# Side-chain chemistry at a nanobody interface with S-adenosylmethionine decarboxylase

A largely helical patch on bacterial S-adenosylmethionine decarboxylase sets aromatic and aliphatic side chains among acids and lysines. A binder must cover the nonpolar surface while leaving the charges paired or in water. All structures and binding effects described here are computed, and however reasonable, none has been measured.

Target sequence: MSSYWGYHLMLDCSGCNDNISERSVIYFFIKDLVKQIDMVAAGEPIIEHLLPGDPKQGYSLMQLITTSNICAHFMDLDGTAYFDIFSCKEYDIDLAQKIVQEYFAPEKMRVNFITRHAD

Starting nanobody (VHH): EVQLVESGGGLVQPGRSLTLSCAASGFTFSDFPMGWYRQAPGKQRELVAAIRDEDPYYADSVKGRFTISRDNAKNSIYLQMNSLRPEDTALYYCARLNIGAGKPRKRVWGQGTQVTVSS

Modelled complex:
Amino acid sequence: MSSYWGYHLMLDCSGCNDNISERSVIYFFIKDLVKQIDMVAAGEPIIEHLLPGDPKQGYSLMQLITTSNICAHFMDLDGTAYFDIFSCKEYDIDLAQKIVQEYFAPEKMRVNFITRHAD
Amino acid sequence: EVQLVESGGGLVQPGRSLTLSCAASGFTFSDFPMGWYRQAPGKQRELVAAIRDEDPYYADSVKGRFTISRDNAKNSIYLQMNSLRPEDTALYYCARLNIGAGKPRKRVWGQGTQVTVSS
């Protein structure tokens, strides 16, 4: 029996390329990420452009997976993006970072990883 | 040298159909998502449809009327346009998207093919 329930990887990115403002690229990103880290999507991803006219405007991504969820928030005006990859199934955290790098090419990525357990 | 060559544009009556083709060369075609964009006079270029492998993405304005497809053996993508409207009148561009092959690449455009929907 594992001493933890699940993985939670948080990626805070700055200096991202223009793909953060392209709905189709975000769509292909989440399909690719889910497949590559061996997860199963539960329904279609939600991708919405939020807060038009606000300094924090941009796309938000929500993808339910059978083992929890993947979320991300992309900031049009300052080129930052924030990722949550939460799953009770183990996944390759280095691969997840590589896929984010491939799609959005951040100049800087802060990485926080924790195991989740209710005890 | 990367080259994208569109064809199949023309003048058609409203309600009719047209198929656009894009032949690609100079890169490993199967590694890249591809897309169709359009630009009407006085308007910004907009995404119409995109495809990675067999996963299509459509702009809301064309969903249900247009179908994108790809044939990796022929290094080609296609856009089947049904139920055409005057508002679909535009110069249509093929594009290689700014992702693929393990790192971001420059988006590459074709020369465009004109579609005119008019009585």

Numbering is sequential along each chain and follows no antibody scheme. All mutations are in the binder. Each variant is built on and compared with the baseline, the best design so far, and its mutations are carried forward only where stated.

## CDR2 and the aromatic helix face

Arg52Val/Tyr57His alters two CDR2 residues. Arg52 lies against target Phe28 and hydrogen-bonds to target Tyr103, while Tyr57 covers target Arg23, Ser24 and Tyr27 and hydrogen-bonds to that arginine. The pair is predicted to diminish binding. No reliable pose emerges, so lost coverage of the helix is only a possible cause.

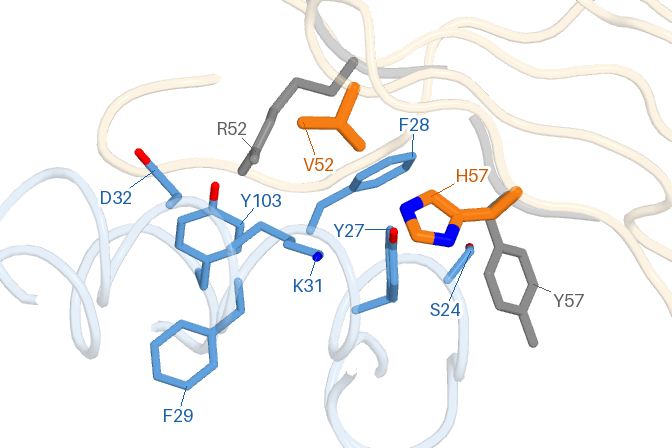
Arg52Val/Tyr57His overlaid on the baseline pose (old side chains gray, new orange), with target residues including Tyr27, Phe28 and Tyr103 in blue. The close-ups each come from a single predicted structure, whose polar contacts are dashed; the text follows the consensus of the predictions, so the two can differ.

Tyr57Leu/Ala101Arg replaces the same tyrosine and a CDR3 alanine that grazes target Glu102. It is computed to be favorable and becomes the baseline. Leu57 keeps the tyrosine's packing partners, and Arg101 remains peripheral. Binder Asp55 and Asn98 gain hydrogen bonds to target Tyr27 and Asn19, respectively. The smaller leucine may let CDR2 settle better, although neither mutation is isolated.

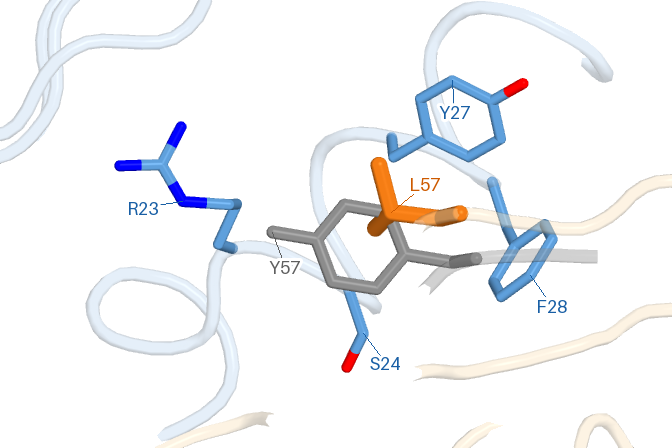
Tyr57Leu beside target Arg23, Ser24, Tyr27 and Phe28.

Asp55Arg/Asn98Gly changes the residues that form those bonds to target Tyr27 and Asn19. Binding is predicted to diminish greatly, and the binder cannot be placed with confidence. Arginine may be repelled by nearby target Lys31, or glycine may loosen CDR3.

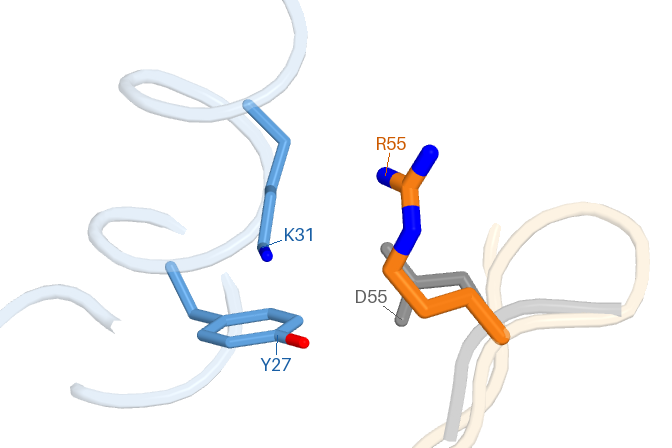
Asp55Arg overlaid on the baseline pose, near target Tyr27 and Lys31.

## CDR2 and CDR3 across the site

In Pro56Tyr/Arg107Lys, the original proline brushes target Tyr27 and the arginine forms a salt bridge with target Glu22. The variant is computed to be neutral. Lys107 preserves the bridge, suggesting that either cation serves. The Tyr56 backbone gains a hydrogen bond to target Tyr27 as binder Asp55 loses its own, perhaps an even trade.

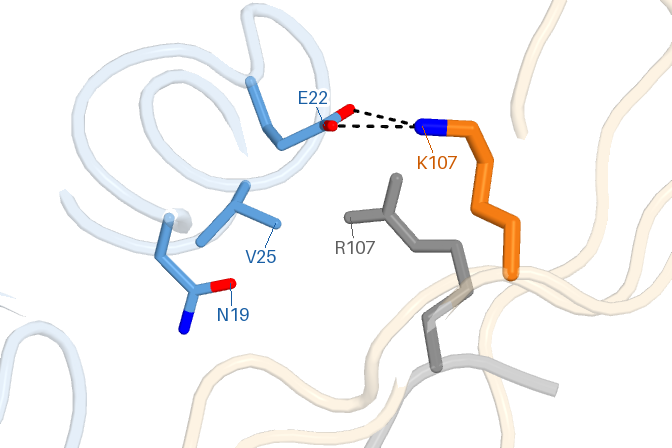
Arg107Lys with target Asn19, Glu22 and Val25.

Leu57Gln/Leu97Trp exchanges two leucines, the first resting on target Arg23, Ser24 and Tyr27, the second on target Ser24 and Phe28. The combination is computed to be strongly unfavorable. Without a dependable pose, burial of a polar amide and crowding by the indole both remain conjecture.

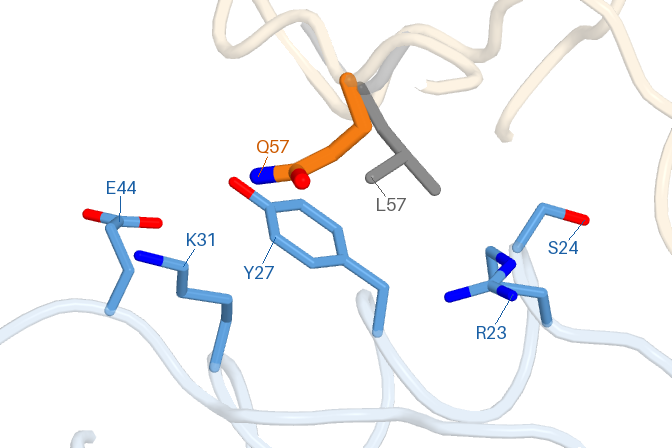
Leu57Gln overlaid on the baseline pose, near target Arg23, Ser24 and Tyr27.

Leu57Phe/Leu97Thr substitutes the same helix-facing leucines. Predicted binding is essentially unchanged. Phe57 keeps the leucine's partners, while Thr97 makes no persistent contact, which suggests that packing from position 97 is dispensable.

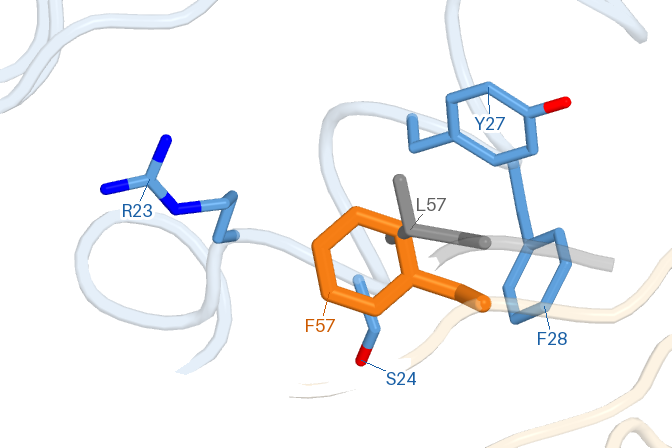
Leu57Phe against target Arg23, Ser24, Tyr27 and Phe28.

Pro104Asp/Arg107Ile replaces a proline lying against target Ala105 and the arginine paired with target Glu22. It is predicted to diminish binding. Asp104 finds no steady partner, and Ile107 only skims the glutamate. The lost salt bridge is a plausible cause, though the proline contact disappears too.

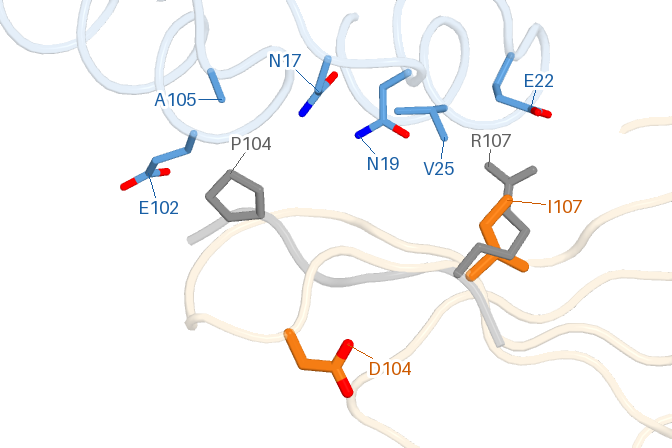
Pro104Asp/Arg107Ile with target Asn17, Glu22 and Ala105 among the surrounding residues.

Asp55Tyr puts a ring where aspartate touches and hydrogen-bonds to target Tyr27. The computed effect is negligible. Tyr55 instead leans on target Lys31, and this packing may offset the lost interactions.

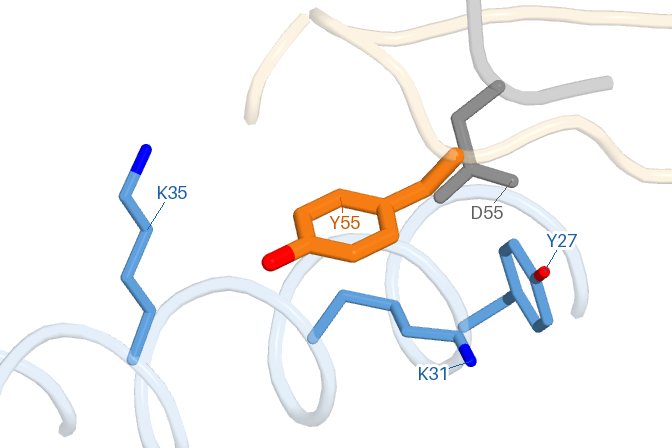
Asp55Tyr near target Tyr27, Lys31 and Lys35.

## Around target Phe28 and Tyr103

In the baseline, Arg52 rests on target Phe28, pairs with target Asp32 and hydrogen-bonds to target Tyr103. Arg52Lys/Pro104Asp changes it along with the proline on target Ala105, and predicted binding stays about level. The pose shifts, Lys52 retains only the Phe28 contact, and Asp104 is again unengaged. A long cation may suffice at position 52 even without arginine's polar bonds. Tolerance of Asp104 here also points to Arg107Ile as the earlier liability.

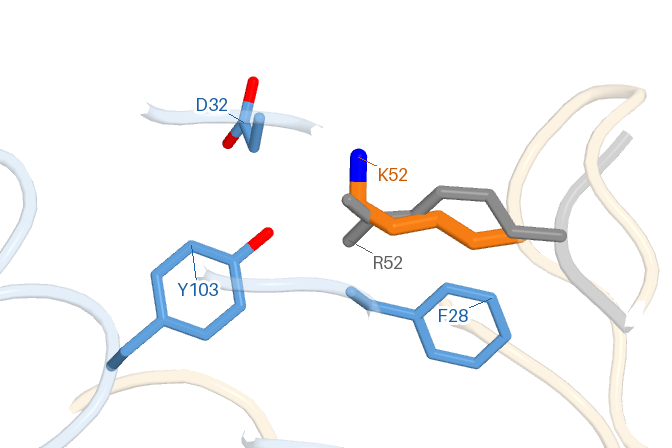
Arg52Lys with target Phe28, Asp32 and Tyr103.

Arg52Asn/Leu97Arg alters that same arginine and the leucine on target Ser24 and Phe28. The result is computed to be unfavorable. Asn52 still meets target Phe28 but lacks the polar bonds, Arg97 hydrogen-bonds to target Ser24, and binder Pro33 loses contact with target Phe28. A short, neutral residue at 52 or a charge beside the nonpolar patch could be responsible.

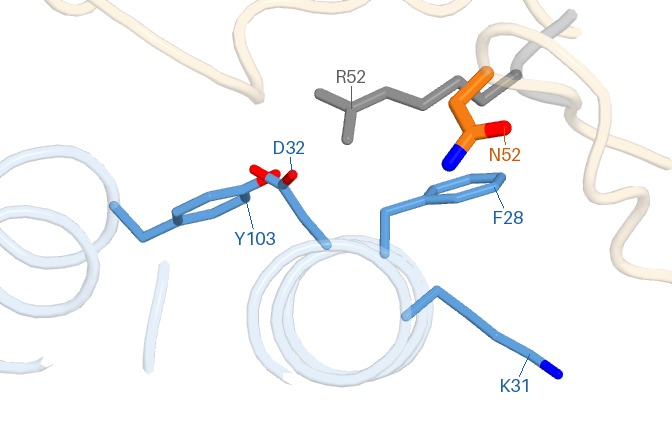
Arg52Asn with target Phe28, Lys31, Asp32 and Tyr103.

Ile99Arg/Gly102Asp acts on CDR3, where the isoleucine contacts target Val25 and Tyr103 and the glycine grazes target Glu102. Little change in binding is predicted. Arg99 and Asp102 only brush target Tyr103 and Asn19, respectively. Binder Arg101 moves against that tyrosine, possibly compensating for the lost isoleucine packing.

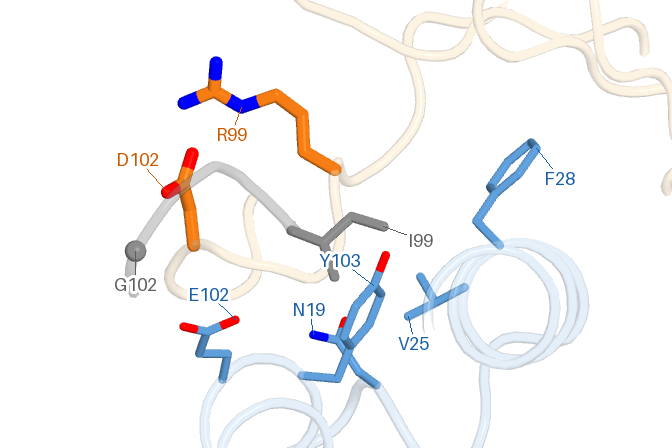
Ile99Arg/Gly102Asp near target Asn19, Val25, Glu102 and Tyr103.

Leu57Phe alone enlarges the side chain over target Arg23, Ser24 and Tyr27. It is computed to be neutral. The ring additionally reaches target Phe28, but binder Leu97 loses that partner, so packing seems to be redistributed rather than increased.

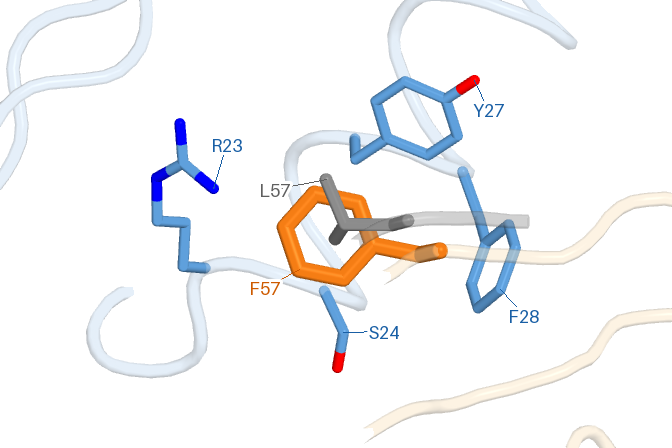
The single mutation Leu57Phe beside target Arg23, Ser24, Tyr27 and Phe28.

## CDR1 and the center of the interface

Pro33Ile/Leu97Thr changes a CDR1 proline on target Phe28 and the leucine on target Ser24 and Phe28. The pair is predicted to boost binding, and both mutations enter the baseline. In a shifted pose, Ile33 spans target Ser24, Val25 and Phe28, while Thr97 just reaches the valine. Isoleucine plausibly fills this nonpolar surface better, with threonine making room, but their contributions are not separated.

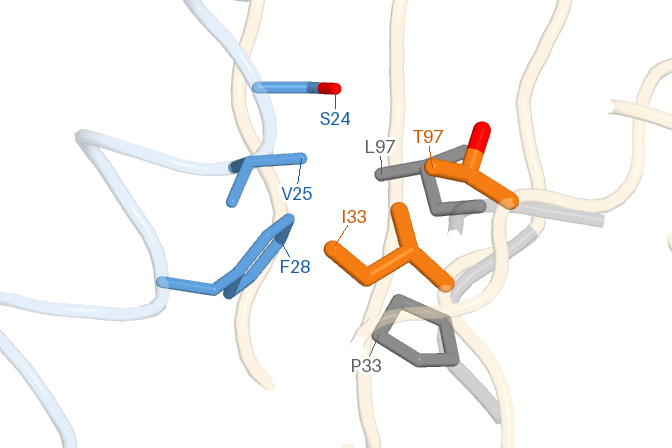
Pro33Ile/Leu97Thr with target Ser24, Val25 and Phe28.

Ala50Leu enlarges a residue in light contact with target Ser24 and Phe28. This mutation is computed to be unfavorable. Leu50 meets target Phe28, but the pose moves and binder Ile33 loses target Val25. The added bulk probably displaces neighbors that already fit.

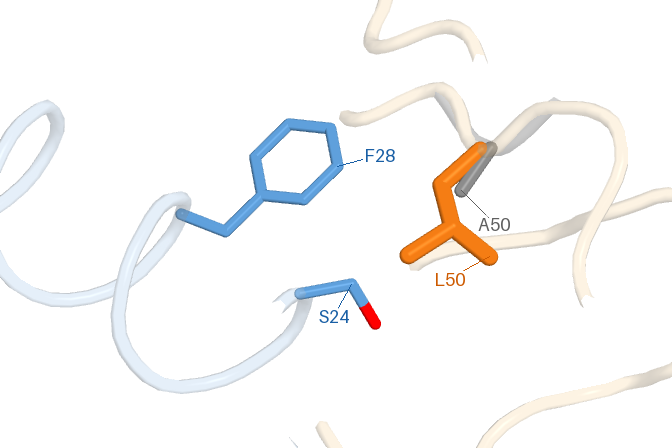
Ala50Leu near target Ser24 and Phe28, with the baseline overlaid on the variant's pose.

## The CDR2 loop and its surroundings

Asp55Met/Tyr58Trp replaces an aspartate that hydrogen-bonds to target Tyr27 and contacts target Phe28, plus a tyrosine grazing target Arg23. Binding is predicted to diminish. Met55 lies against target Phe28 and Lys31, and Trp58 has no lasting contact. Because Asp55Tyr gives up the same hydrogen bond without penalty, the contacts do not clearly explain this result.

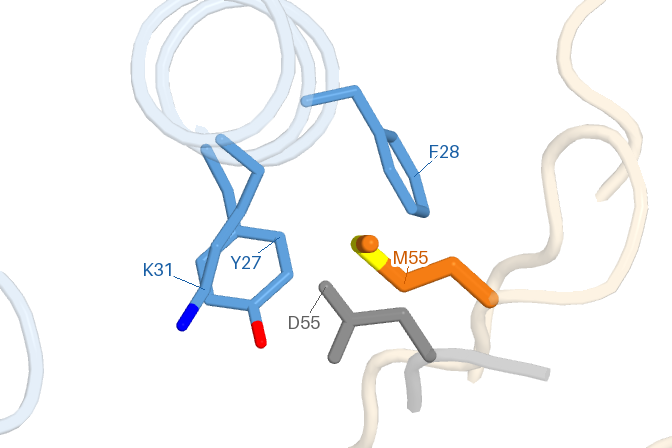
Asp55Met with target Tyr27, Phe28 and Lys31.

Leu57Ile/Pro104Leu changes a leucine now on target Ser24 and Tyr27 and a proline now on target Asn17. The variant is computed to be unfavorable. Those contacts persist, and Ile57 even adds target Arg23 and Phe28. Contacts therefore offer no explanation, though β-branching or the loss of proline's rigidity might carry a conformational cost.

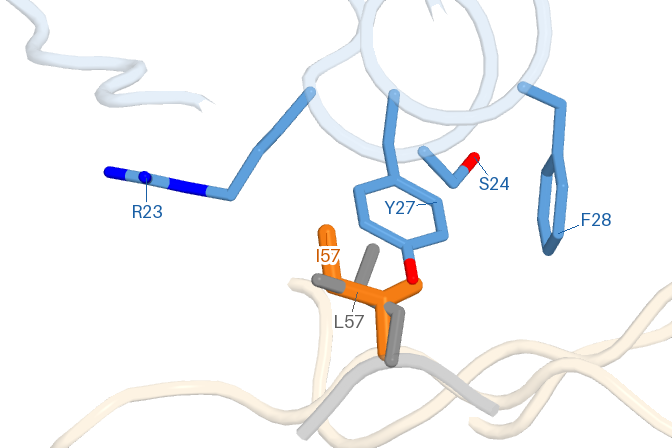
Leu57Ile against target Arg23, Ser24, Tyr27 and Phe28.

Pro56Leu replaces the proline that brushes target Tyr27. It is predicted to boost binding and is carried forward. The Leu56 backbone hydrogen-bonds to that tyrosine, binder Ala50 meets target Phe28, and binder Asp55 rests on target Lys31 while pairing with target Lys35. Removing proline frees a backbone NH, but Tyr56 also makes a backbone bond in an earlier, neutral variant. The benefit may thus depend on the surrounding loop resettling.

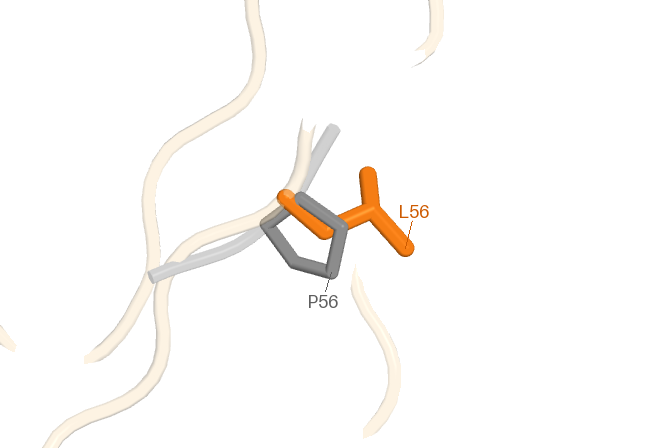
Pro56Leu, with no target residue near enough to be drawn.

Arg52Val alone shortens the side chain that engages target Phe28, Asp32 and Tyr103. It is predicted to diminish binding sharply. Val52 still touches the phenylalanine, but the salt bridge and hydrogen bond are gone. Given the tolerance of lysine, the likeliest cause is the loss of reach and positive charge near target Asp32.

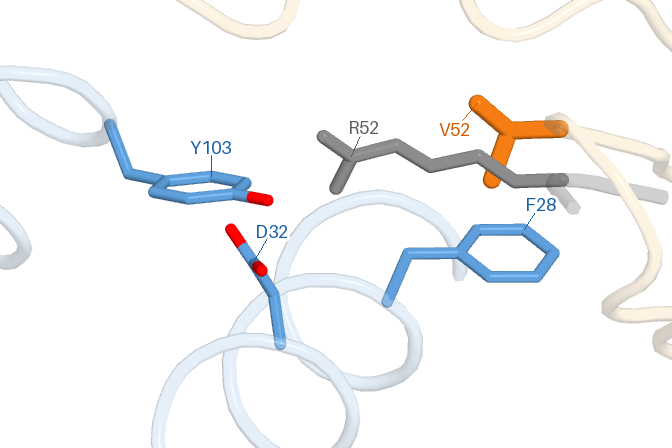
Arg52Val with target Phe28, Asp32 and Tyr103.

## The interface as a whole

The best design carries Pro33Ile/Pro56Leu/Tyr57Leu/Leu97Thr/Ala101Arg. It is computed to be far more favorable than the starting nanobody, with moderate confidence in the modelled interface.

Its sequence: EVQLVESGGGLVQPGRSLTLSCAASGFTFSDFIMGWYRQAPGKQRELVAAIRDEDLLYADSVKGRFTISRDNAKNSIYLQMNSLRPEDTALYYCARTNIGRGKPRKRVWGQGTQVTVSS

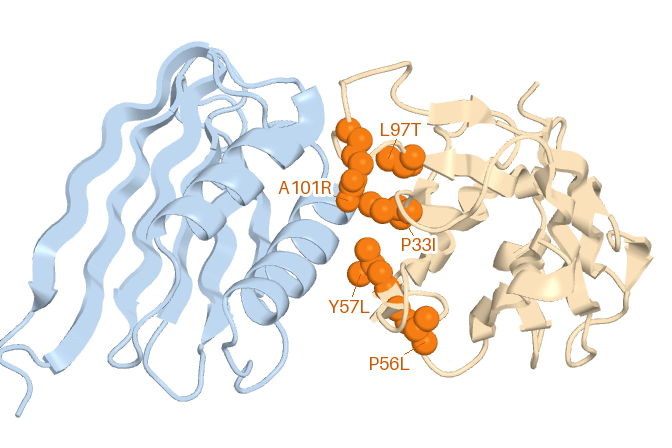
The final complex, with the target pale blue, the binder pale orange and the mutated side chains as orange spheres.

The predictions favor a binder that covers target Ser24, Val25, Tyr27 and Phe28 with well-fitted nonpolar side chains: isoleucine at binder position 33 alongside threonine at 97, leucine or phenylalanine at 57, and a small residue at 50. They also favor leucine over proline at 56, where the backbone bonds to target Tyr27.

Around this core, they favor long cations at binder positions 52 and 107, facing target Asp32 and Glu22. Binder Asp55 pairs with target Lys35 and binder Ile99 contacts target Tyr103, although both positions tolerate some change in an earlier baseline.

The clearest things to avoid are a short, neutral residue at 52 and added bulk at 50. Paired mutations warn, less directly, against glutamine or histidine at 57, very large side chains at 97 and loss of the charge at 107. Extra contacts alone do not ensure better predicted binding, since a new contact here often comes at a neighbor's expense.